The target is a putative quinol monooxygenase from Actinomycetes.

Target sequence: MASISPAQPGKVIRFTAKPGRGDELFALCADASARSSAVDRSIISRSEDDPDTMWAMEWFISDEALAAQDADPSWDAVHEEIGALVTDYESVNVRAVYSHL

Starting nanobody, numbered sequentially along the chain: QLQLVESGGGLVQAGGSLRLSCTASGFTDMMGWFRQGPGKEREFVASITRNGGSINYADSVKGRFTISRDNAKNTLYLQMNSLKSEDTAVYYCAAIITGNYEPTTSESDFKYWGKGTRVTVSS

Computed backbone of the complex, before any changes:
Amino acid sequence: MASISPAQPGKVIRFTAKPGRGDELFALCADASARSSAVDRSIISRSEDDPDTMWAMEWFISDEALAAQDADPSWDAVHEEIGALVTDYESVNVRAVYSHL
Amino acid sequence: QLQLVESGGGLVQAGGSLRLSCTASGFTDMMGWFRQGPGKEREFVASITRNGGSINYADSVKGRFTISRDNAKNTLYLQMNSLKSEDTAVYYCAAIITGNYEPTTSESDFKYWGKGTRVTVSS
Repeated sequence: MASISPAQPGKVIRFTAKPGRGDELFALCADASARSSAVDRSIISRSEDDPDTMWAMEWFISDEALAAQDADPSWDAVHEEIGALVTDYESVNVRAVYSHL
Repeated sequence: QLQLVESGGGLVQAGGSLRLSCTASGFTDMMGWFRQGPGKEREFVASITRNGGSINYADSVKGRFTISRDNAKNTLYLQMNSLKSEDTAVYYCAAIITGNYEPTTSESDFKYWGKGTRVTVSS
């Protein structure tokens, strides 16, 4: 049974898209997550009450892999595209302490 | 694509006050102020997260400068009080579009920069 390792670095992110732009934001974020070599596990979900609000829960291979992606300017375009689609954004850094996958 | 435009710089006497503004053309999570004095490297001044959860100041300005933002106007402010000649610099607005929840003091973390506004403090 695969599991997320204890102390694995992660982010929990809430995105609020501009009204009616939720599908575009989801496609962008899913594509970016799929292309990332730093992401180990990712679940991107839409709020049932608001299709323009999404939650991303991502865990990274290591602190070093996350830091390398954060420093990589080739990701700047993705951040600009996200900014063009959102009215709000919140990200929380987390550490895994238990998983049942 | 994200543009940052500073304003409010000028000439002020030591002990005086000045308020800088920076208007962003779009969404930002983290914003901050940096400054570059004559013949010096650019240095961190202050930073603030979008929701105000974390604010950080350089030791040299603590207690004298106050950073704030108005997200409805996409505008960042720096209230500078008790100004000293050492505060003479070009002040730069900087931003991160997608961010983190701890202020960063590293220049390299900020991807977007304004052209700067000059502050001159005379004795």

All structures and outcomes here are computed predictions, with no binding measurements behind them.

## Design 1: T98N

Problem: The starting nanobody is our reference. What happens if its Thr98 becomes asparagine?

Solution: T98N scores below the reference. Neither sequence can be placed reliably on the target, so contacts cannot explain the difference.

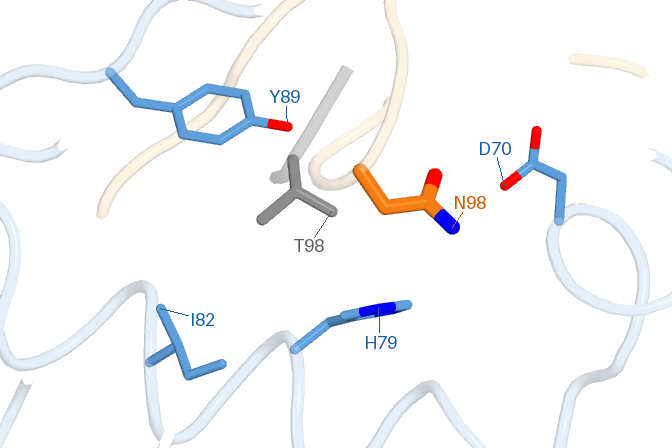
T98N near target Asp70, His79, Ile82 and Tyr89, with the old side chain gray, the new one orange and target residues blue. Only one of the repeated predictions is pictured each time, with dashes for its possible hydrogen bonds; some don't hold up in repeat predictions, and the text doesn't count them.

## Design 2: E102S

Problem: How does small, neutral serine compare with glutamate at binder position 102?

Solution: E102S is a predicted gain and becomes the reference. A credible binding arrangement appears, with Ser102 just grazing target Asn93. Removing glutamate's charge or bulk may matter more than this faint contact.

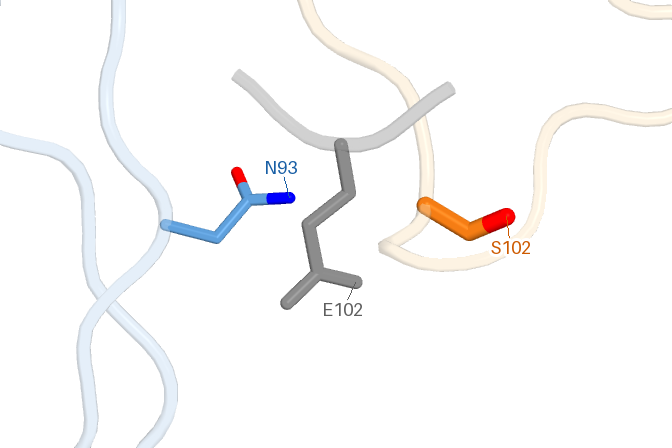
E102S beside target Asn93, with the old binder laid onto the new pose.

## Design 3: N100S

Problem: What does serine do in place of binder Asn100?

Solution: N100S brings a large predicted loss. Asn100 rests against target Lys11 and Asp70 and hydrogen-bonds to Asp70, whereas the variant has no dependable placement. Serine may be too short to make those contacts.

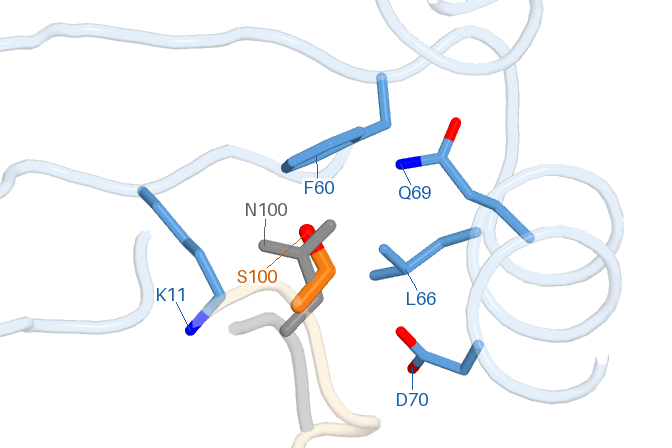
N100S among target Lys11, Leu66 and Asp70.

## Design 4: F27Y

Problem: What follows from adding a hydroxyl to binder Phe27?

Solution: F27Y scores far below the reference. Phe27 nestles against target Gly83, Val86, Thr87, Asp88 and Tyr89; with tyrosine, the docking becomes uncertain. The site may lack room or a polar partner for the hydroxyl.

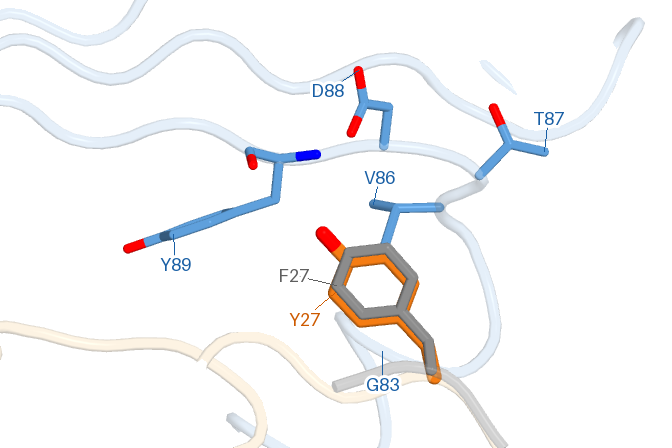
F27Y beside target Gly83 and Val86 through Tyr89.

## Design 5: Y101S

Problem: How does trading binder Tyr101 for serine affect the complex?

Solution: Y101S is predicted to be neutral, and Tyr101 stays. A backbone hydrogen bond to target Asn93 gives way to packing against target Ser91, perhaps an even exchange.

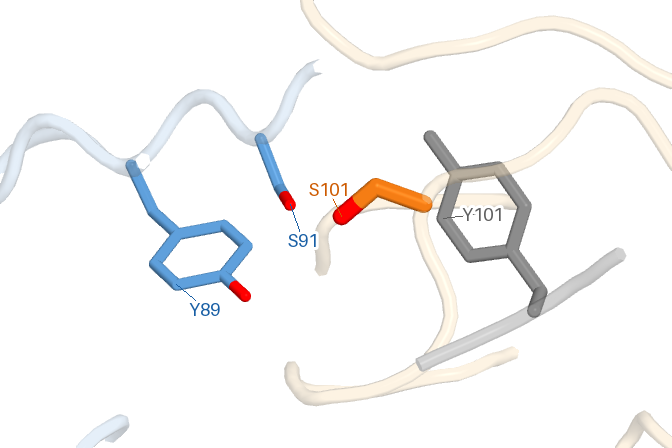
Y101S near target Tyr89 and Ser91, with the old binder laid onto the new pose.

## Design 6: Y112R

Problem: How does positively charged arginine fare in place of binder Tyr112?

Solution: Y112R is predicted to be strongly deleterious. Tyr112 both hydrogen-bonds to and lies against target Glu80, while the variant finds no convincing fit. Opposite charge alone seems a poor substitute for the rigid ring and its hydroxyl.

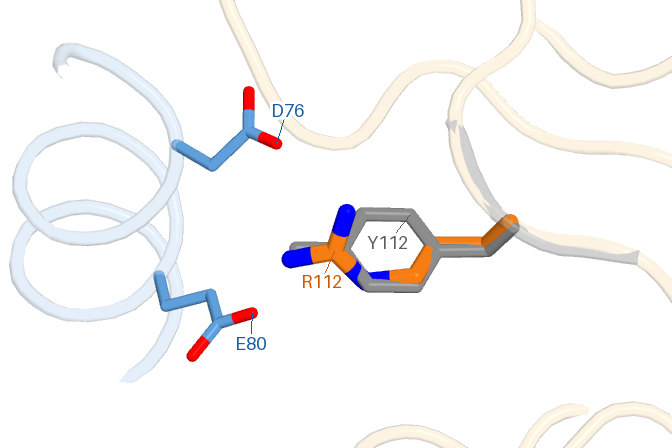
Y112R near target Asp76 and Glu80, with the variant laid onto the earlier pose.

## Design 7: N100I

Problem: What if binder Asn100 becomes hydrophobic isoleucine?

Solution: N100I scores far below the reference, and its placement is unreliable. Isoleucine's side chain cannot reproduce the hydrogen bond to target Asp70 and probably suits the charged surroundings poorly.

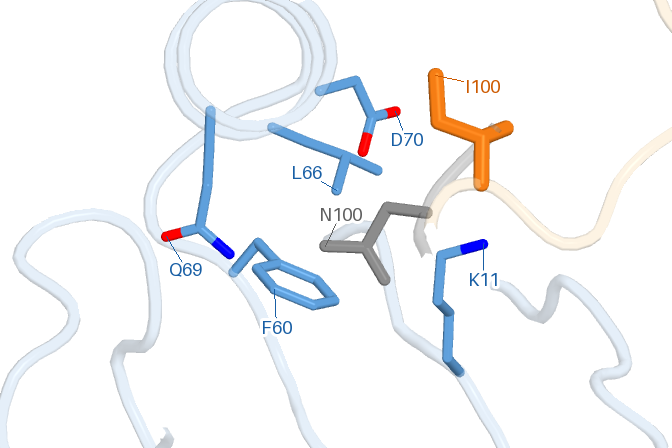
N100I near target Lys11, Leu66 and Asp70, with the variant laid onto the earlier pose.

## Design 8: T49R

Problem: What does arginine do in place of binder Thr49?

Solution: T49R is predicted to stabilize the complex and joins the reference. Threonine makes no lasting target contact, but arginine hydrogen-bonds to the backbone of target Ser91, plausibly thanks to its longer reach.

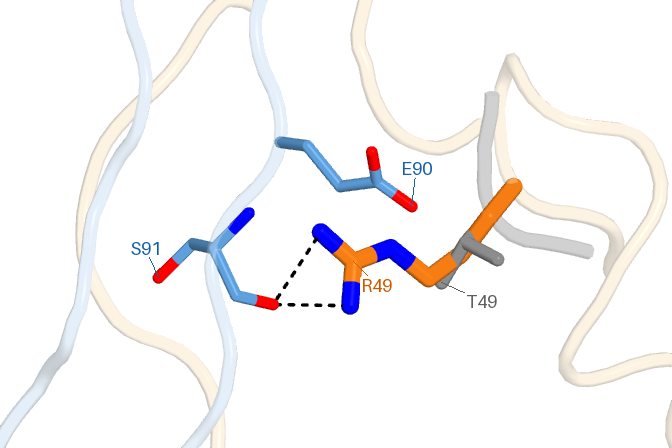
T49R beside target Glu90 and Ser91.

## Design 9: F27V

Problem: How does the smaller hydrophobe valine compare with binder Phe27?

Solution: F27V gives a large predicted loss, leaving no trustworthy pose. Valine probably cannot cover the target patch from Gly83 to Tyr89. Together with F27Y, this suggests a close match to phenylalanine.

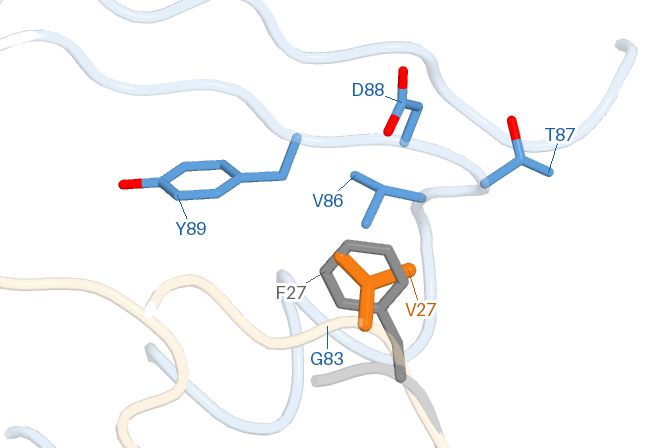
F27V beside target Gly83 and Val86 through Tyr89.

## Design 10: N100H

Problem: What about a polar ring, histidine, at binder position 100?

Solution: N100H is predicted to be deleterious. Histidine keeps the packing against target Lys11, Leu66 and Asp70 but lacks asparagine's hydrogen bonds to Lys11 and Asp70. The amide's bonding geometry appears to matter.

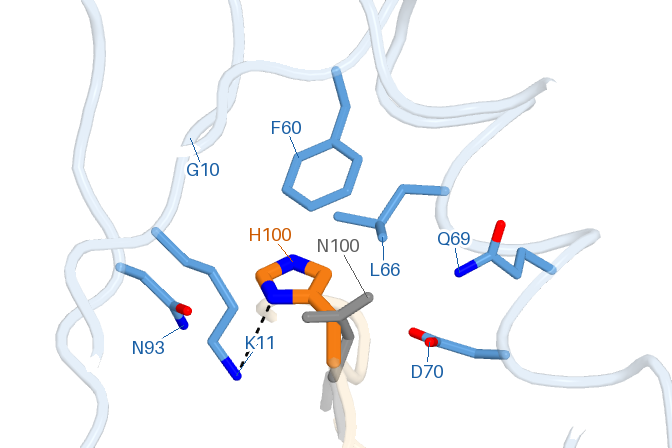
N100H among target Lys11, Leu66, Asp70 and Asn93.

## Design 11: D29N

Problem: What happens when binder Asp29 becomes its neutral amide?

Solution: D29N scores below the reference. Both residues touch target Tyr89, so the cause may lie elsewhere. Binder Arg49 trades its hydrogen bond to target Ser91 for a salt bridge with Glu90, and binder Thr98 loses a backbone hydrogen bond to target His79.

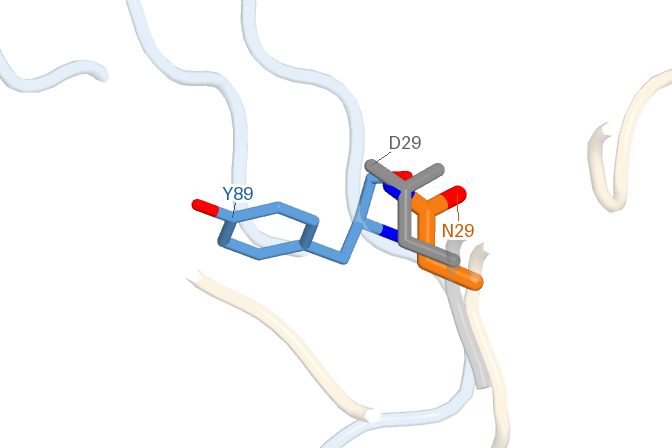
D29N beside target Tyr89.

## Design 12: Y101S

Problem: With Arg49 now in the binder, how does serine fare at position 101?

Solution: This time Y101S is predicted to be beneficial, and it is kept. Tyrosine only brushes target Lys11, Asp70 and Asn93, while serine sits against target Ser91 and hydrogen-bonds to Asn93. Binder Ser102 also bonds to target Asn93, although Arg49 loses its bond to target Ser91. A swap's value evidently can depend on the surrounding sequence.

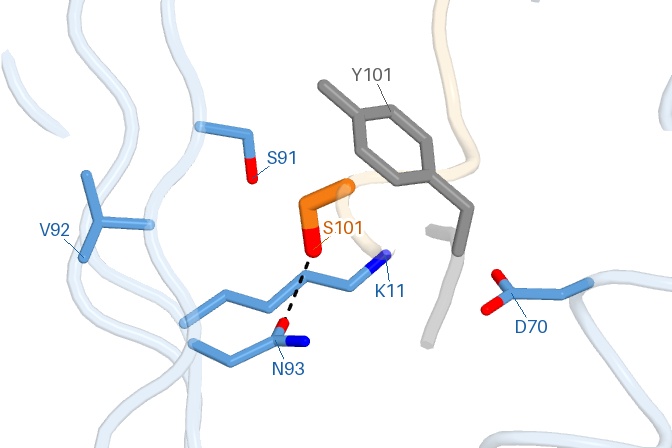
Y101S among target Lys11, Asp70, Ser91 and Asn93.

## Design 13: G99N

Problem: What comes of giving binder Gly99 an asparagine side chain?

Solution: G99N is predicted to destabilize the complex. The backbone keeps its hydrogen bond to target Lys11 but loses that to Tyr89, while binder Arg50 gains a bond to target Thr87's backbone. Glycine may allow a loop shape that asparagine hinders.

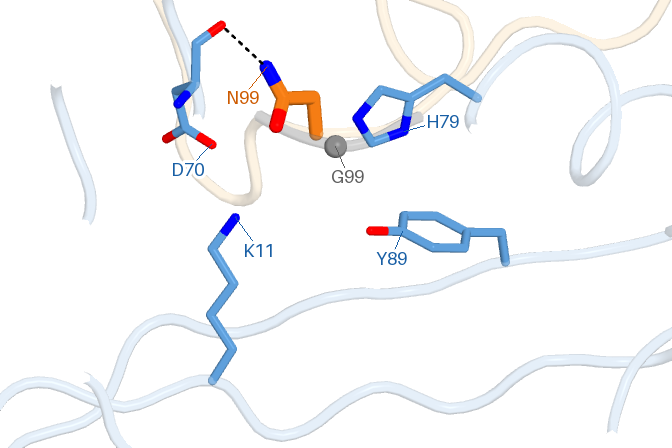
G99N among target Lys11, Asp70, His79 and Tyr89.

## Design 14: D29Y+T104M

Problem: What if the binder takes tyrosine at 29 and methionine at 104 together?

Solution: D29Y+T104M scores above the reference and replaces it. Like aspartate, Tyr29 contacts target Tyr89, but it also leans on Glu90 and hydrogen-bonds to Glu90 and the Ser91 backbone. Binder Arg49 gains a salt bridge with target Glu90, while binder Gly99 and Ser102 lose hydrogen bonds to target Lys11 and Asn93, respectively. Position 104 has no persistent target contact before or after. The contacts point toward Tyr29, but neither swap is tested alone.

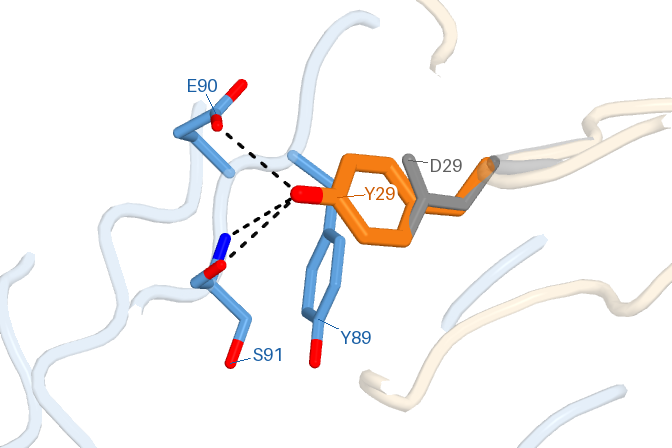
D29Y beside target Tyr89, Glu90 and Ser91.

## Design 15: T98V

Problem: How does valine, similar in shape but nonpolar, compare with binder Thr98?

Solution: T98V produces a large predicted loss. Thr98 hydrogen-bonds to target His79 and fits against Ile82 and Tyr89; the variant cannot be docked with confidence. Since polar asparagine also scores below threonine, both hydroxyl and shape probably count.

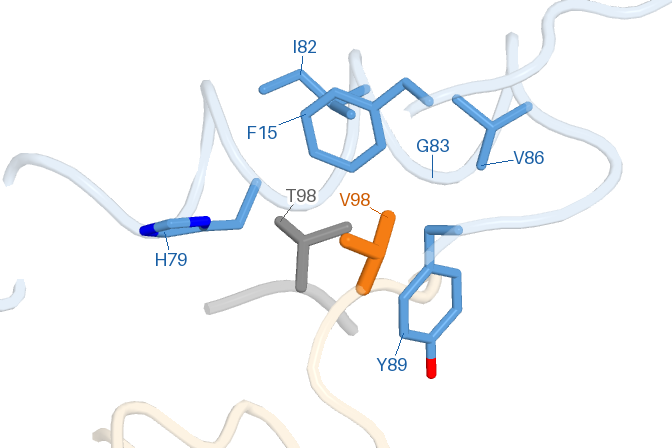
T98V among target His79, Ile82 and Tyr89.

## Design 16: Y29N+N100G

Problem: What results from pairing asparagine at binder position 29 with glycine at 100?

Solution: Y29N+N100G scores far below the reference. Position 29 keeps only its contact with target Tyr89, and binder Arg49 loses its salt bridge. Binder Asn100, which by now hydrogen-bonds to target Asn93 and the Ser91 backbone, gives way to a glycine whose backbone bonds to target Lys11. Either swap, or both, could be responsible.

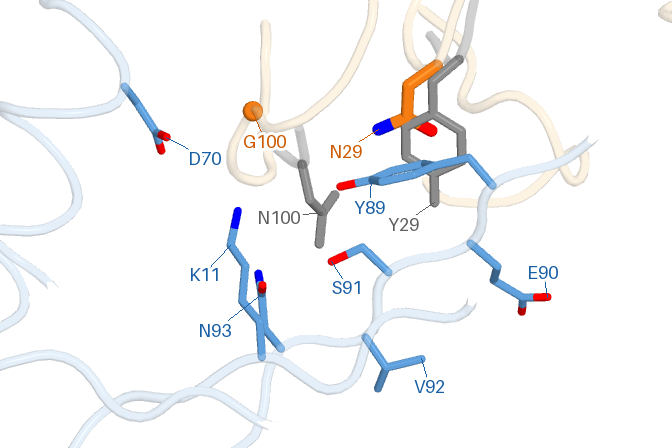
Y29N+N100G near target Lys11, Tyr89, Glu90, Ser91 and Asn93.

## Design 17: M30W

Problem: What does bulky tryptophan do in place of binder Met30?

Solution: M30W scores about level with the reference and is not kept. Neither residue steadily touches the target. Hydrogen bonds appear from binder Asn51 to target Asp88 and Tyr89, and from binder Gly99 to target Ser91; why they bring no predicted gain is unclear.

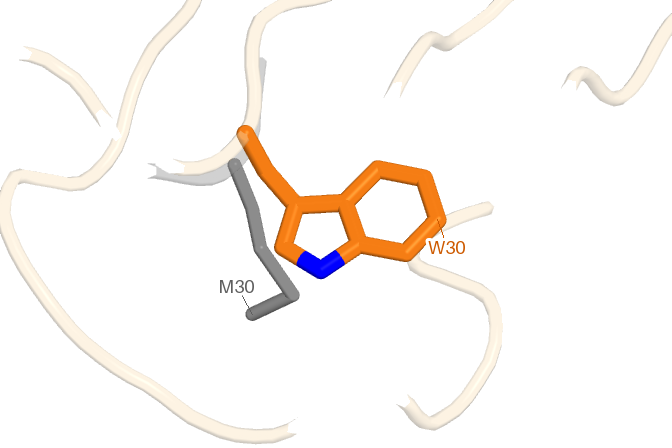
M30W, with no target residue close enough to draw.

## Design 18: S102G

Problem: What happens when binder Ser102 is trimmed to glycine?

Solution: S102G is predicted to be neutral, so serine stays. Its light touch on target Asn93 disappears, while binder Tyr29 gains packing against target Ser91 and binder Lys111 hydrogen-bonds to target Ala71's backbone. Serine's side chain seems dispensable here.

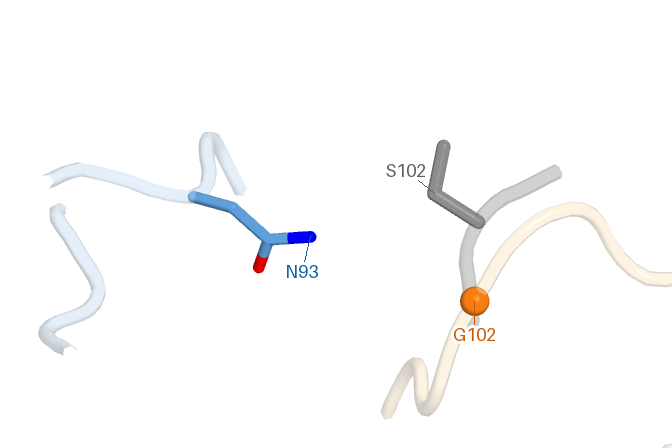
S102G beside target Asn93.

## What the target wants

The best design combines D29Y+T49R+Y101S+E102S+T104M. It scores far above the start, with a moderately confident predicted interface.

Final sequence: QLQLVESGGGLVQAGGSLRLSCTASGFTYMMGWFRQGPGKEREFVASIRRNGGSINYADSVKGRFTISRDNAKNTLYLQMNSLKSEDTAVYYCAAIITGNSSPMTSESDFKYWGKGTRVTVSS

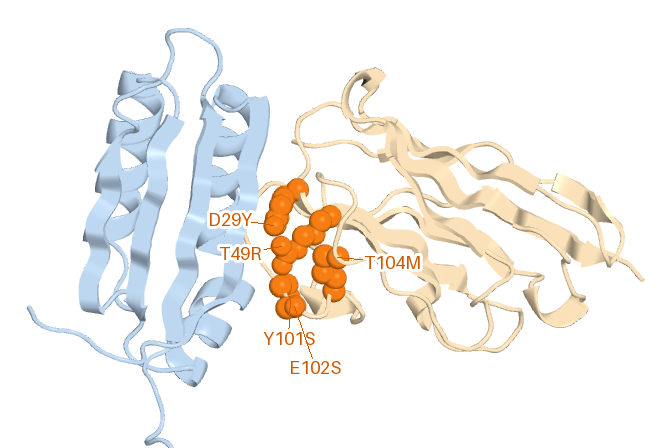
The final complex, with the target pale blue, the binder pale orange and side chains that differ from the start as orange spheres.

The predictions favor aromatic anchors on the binder: phenylalanine at 27 against the target's Gly83 to Tyr89 patch, and tyrosine at 112 against target Glu80. Along the target strand bearing Glu90 and Ser91, they favor long, hydrogen-bonding binder side chains: Arg49 and Tyr29, the latter introduced only alongside Met104. Binder Arg50 and Lys111 add modelled salt bridges to target Asp88 and Asp76, though neither is varied.

In the binder's long loop, the preference is for compact residues with well-placed hydrogen bonds: Thr98 to target His79, the Gly99 backbone to target Tyr89, and Asn100 to target Ser91 and Asn93. Serine is favored at binder position 101 once Arg49 is present, and serine or glycine suits 102.

The predictions argue against shrinking or hydroxylating binder Phe27, replacing Thr98, Gly99 or Asn100 with the residues tried, and placing asparagine at 29, glutamate at 102 or arginine at 112.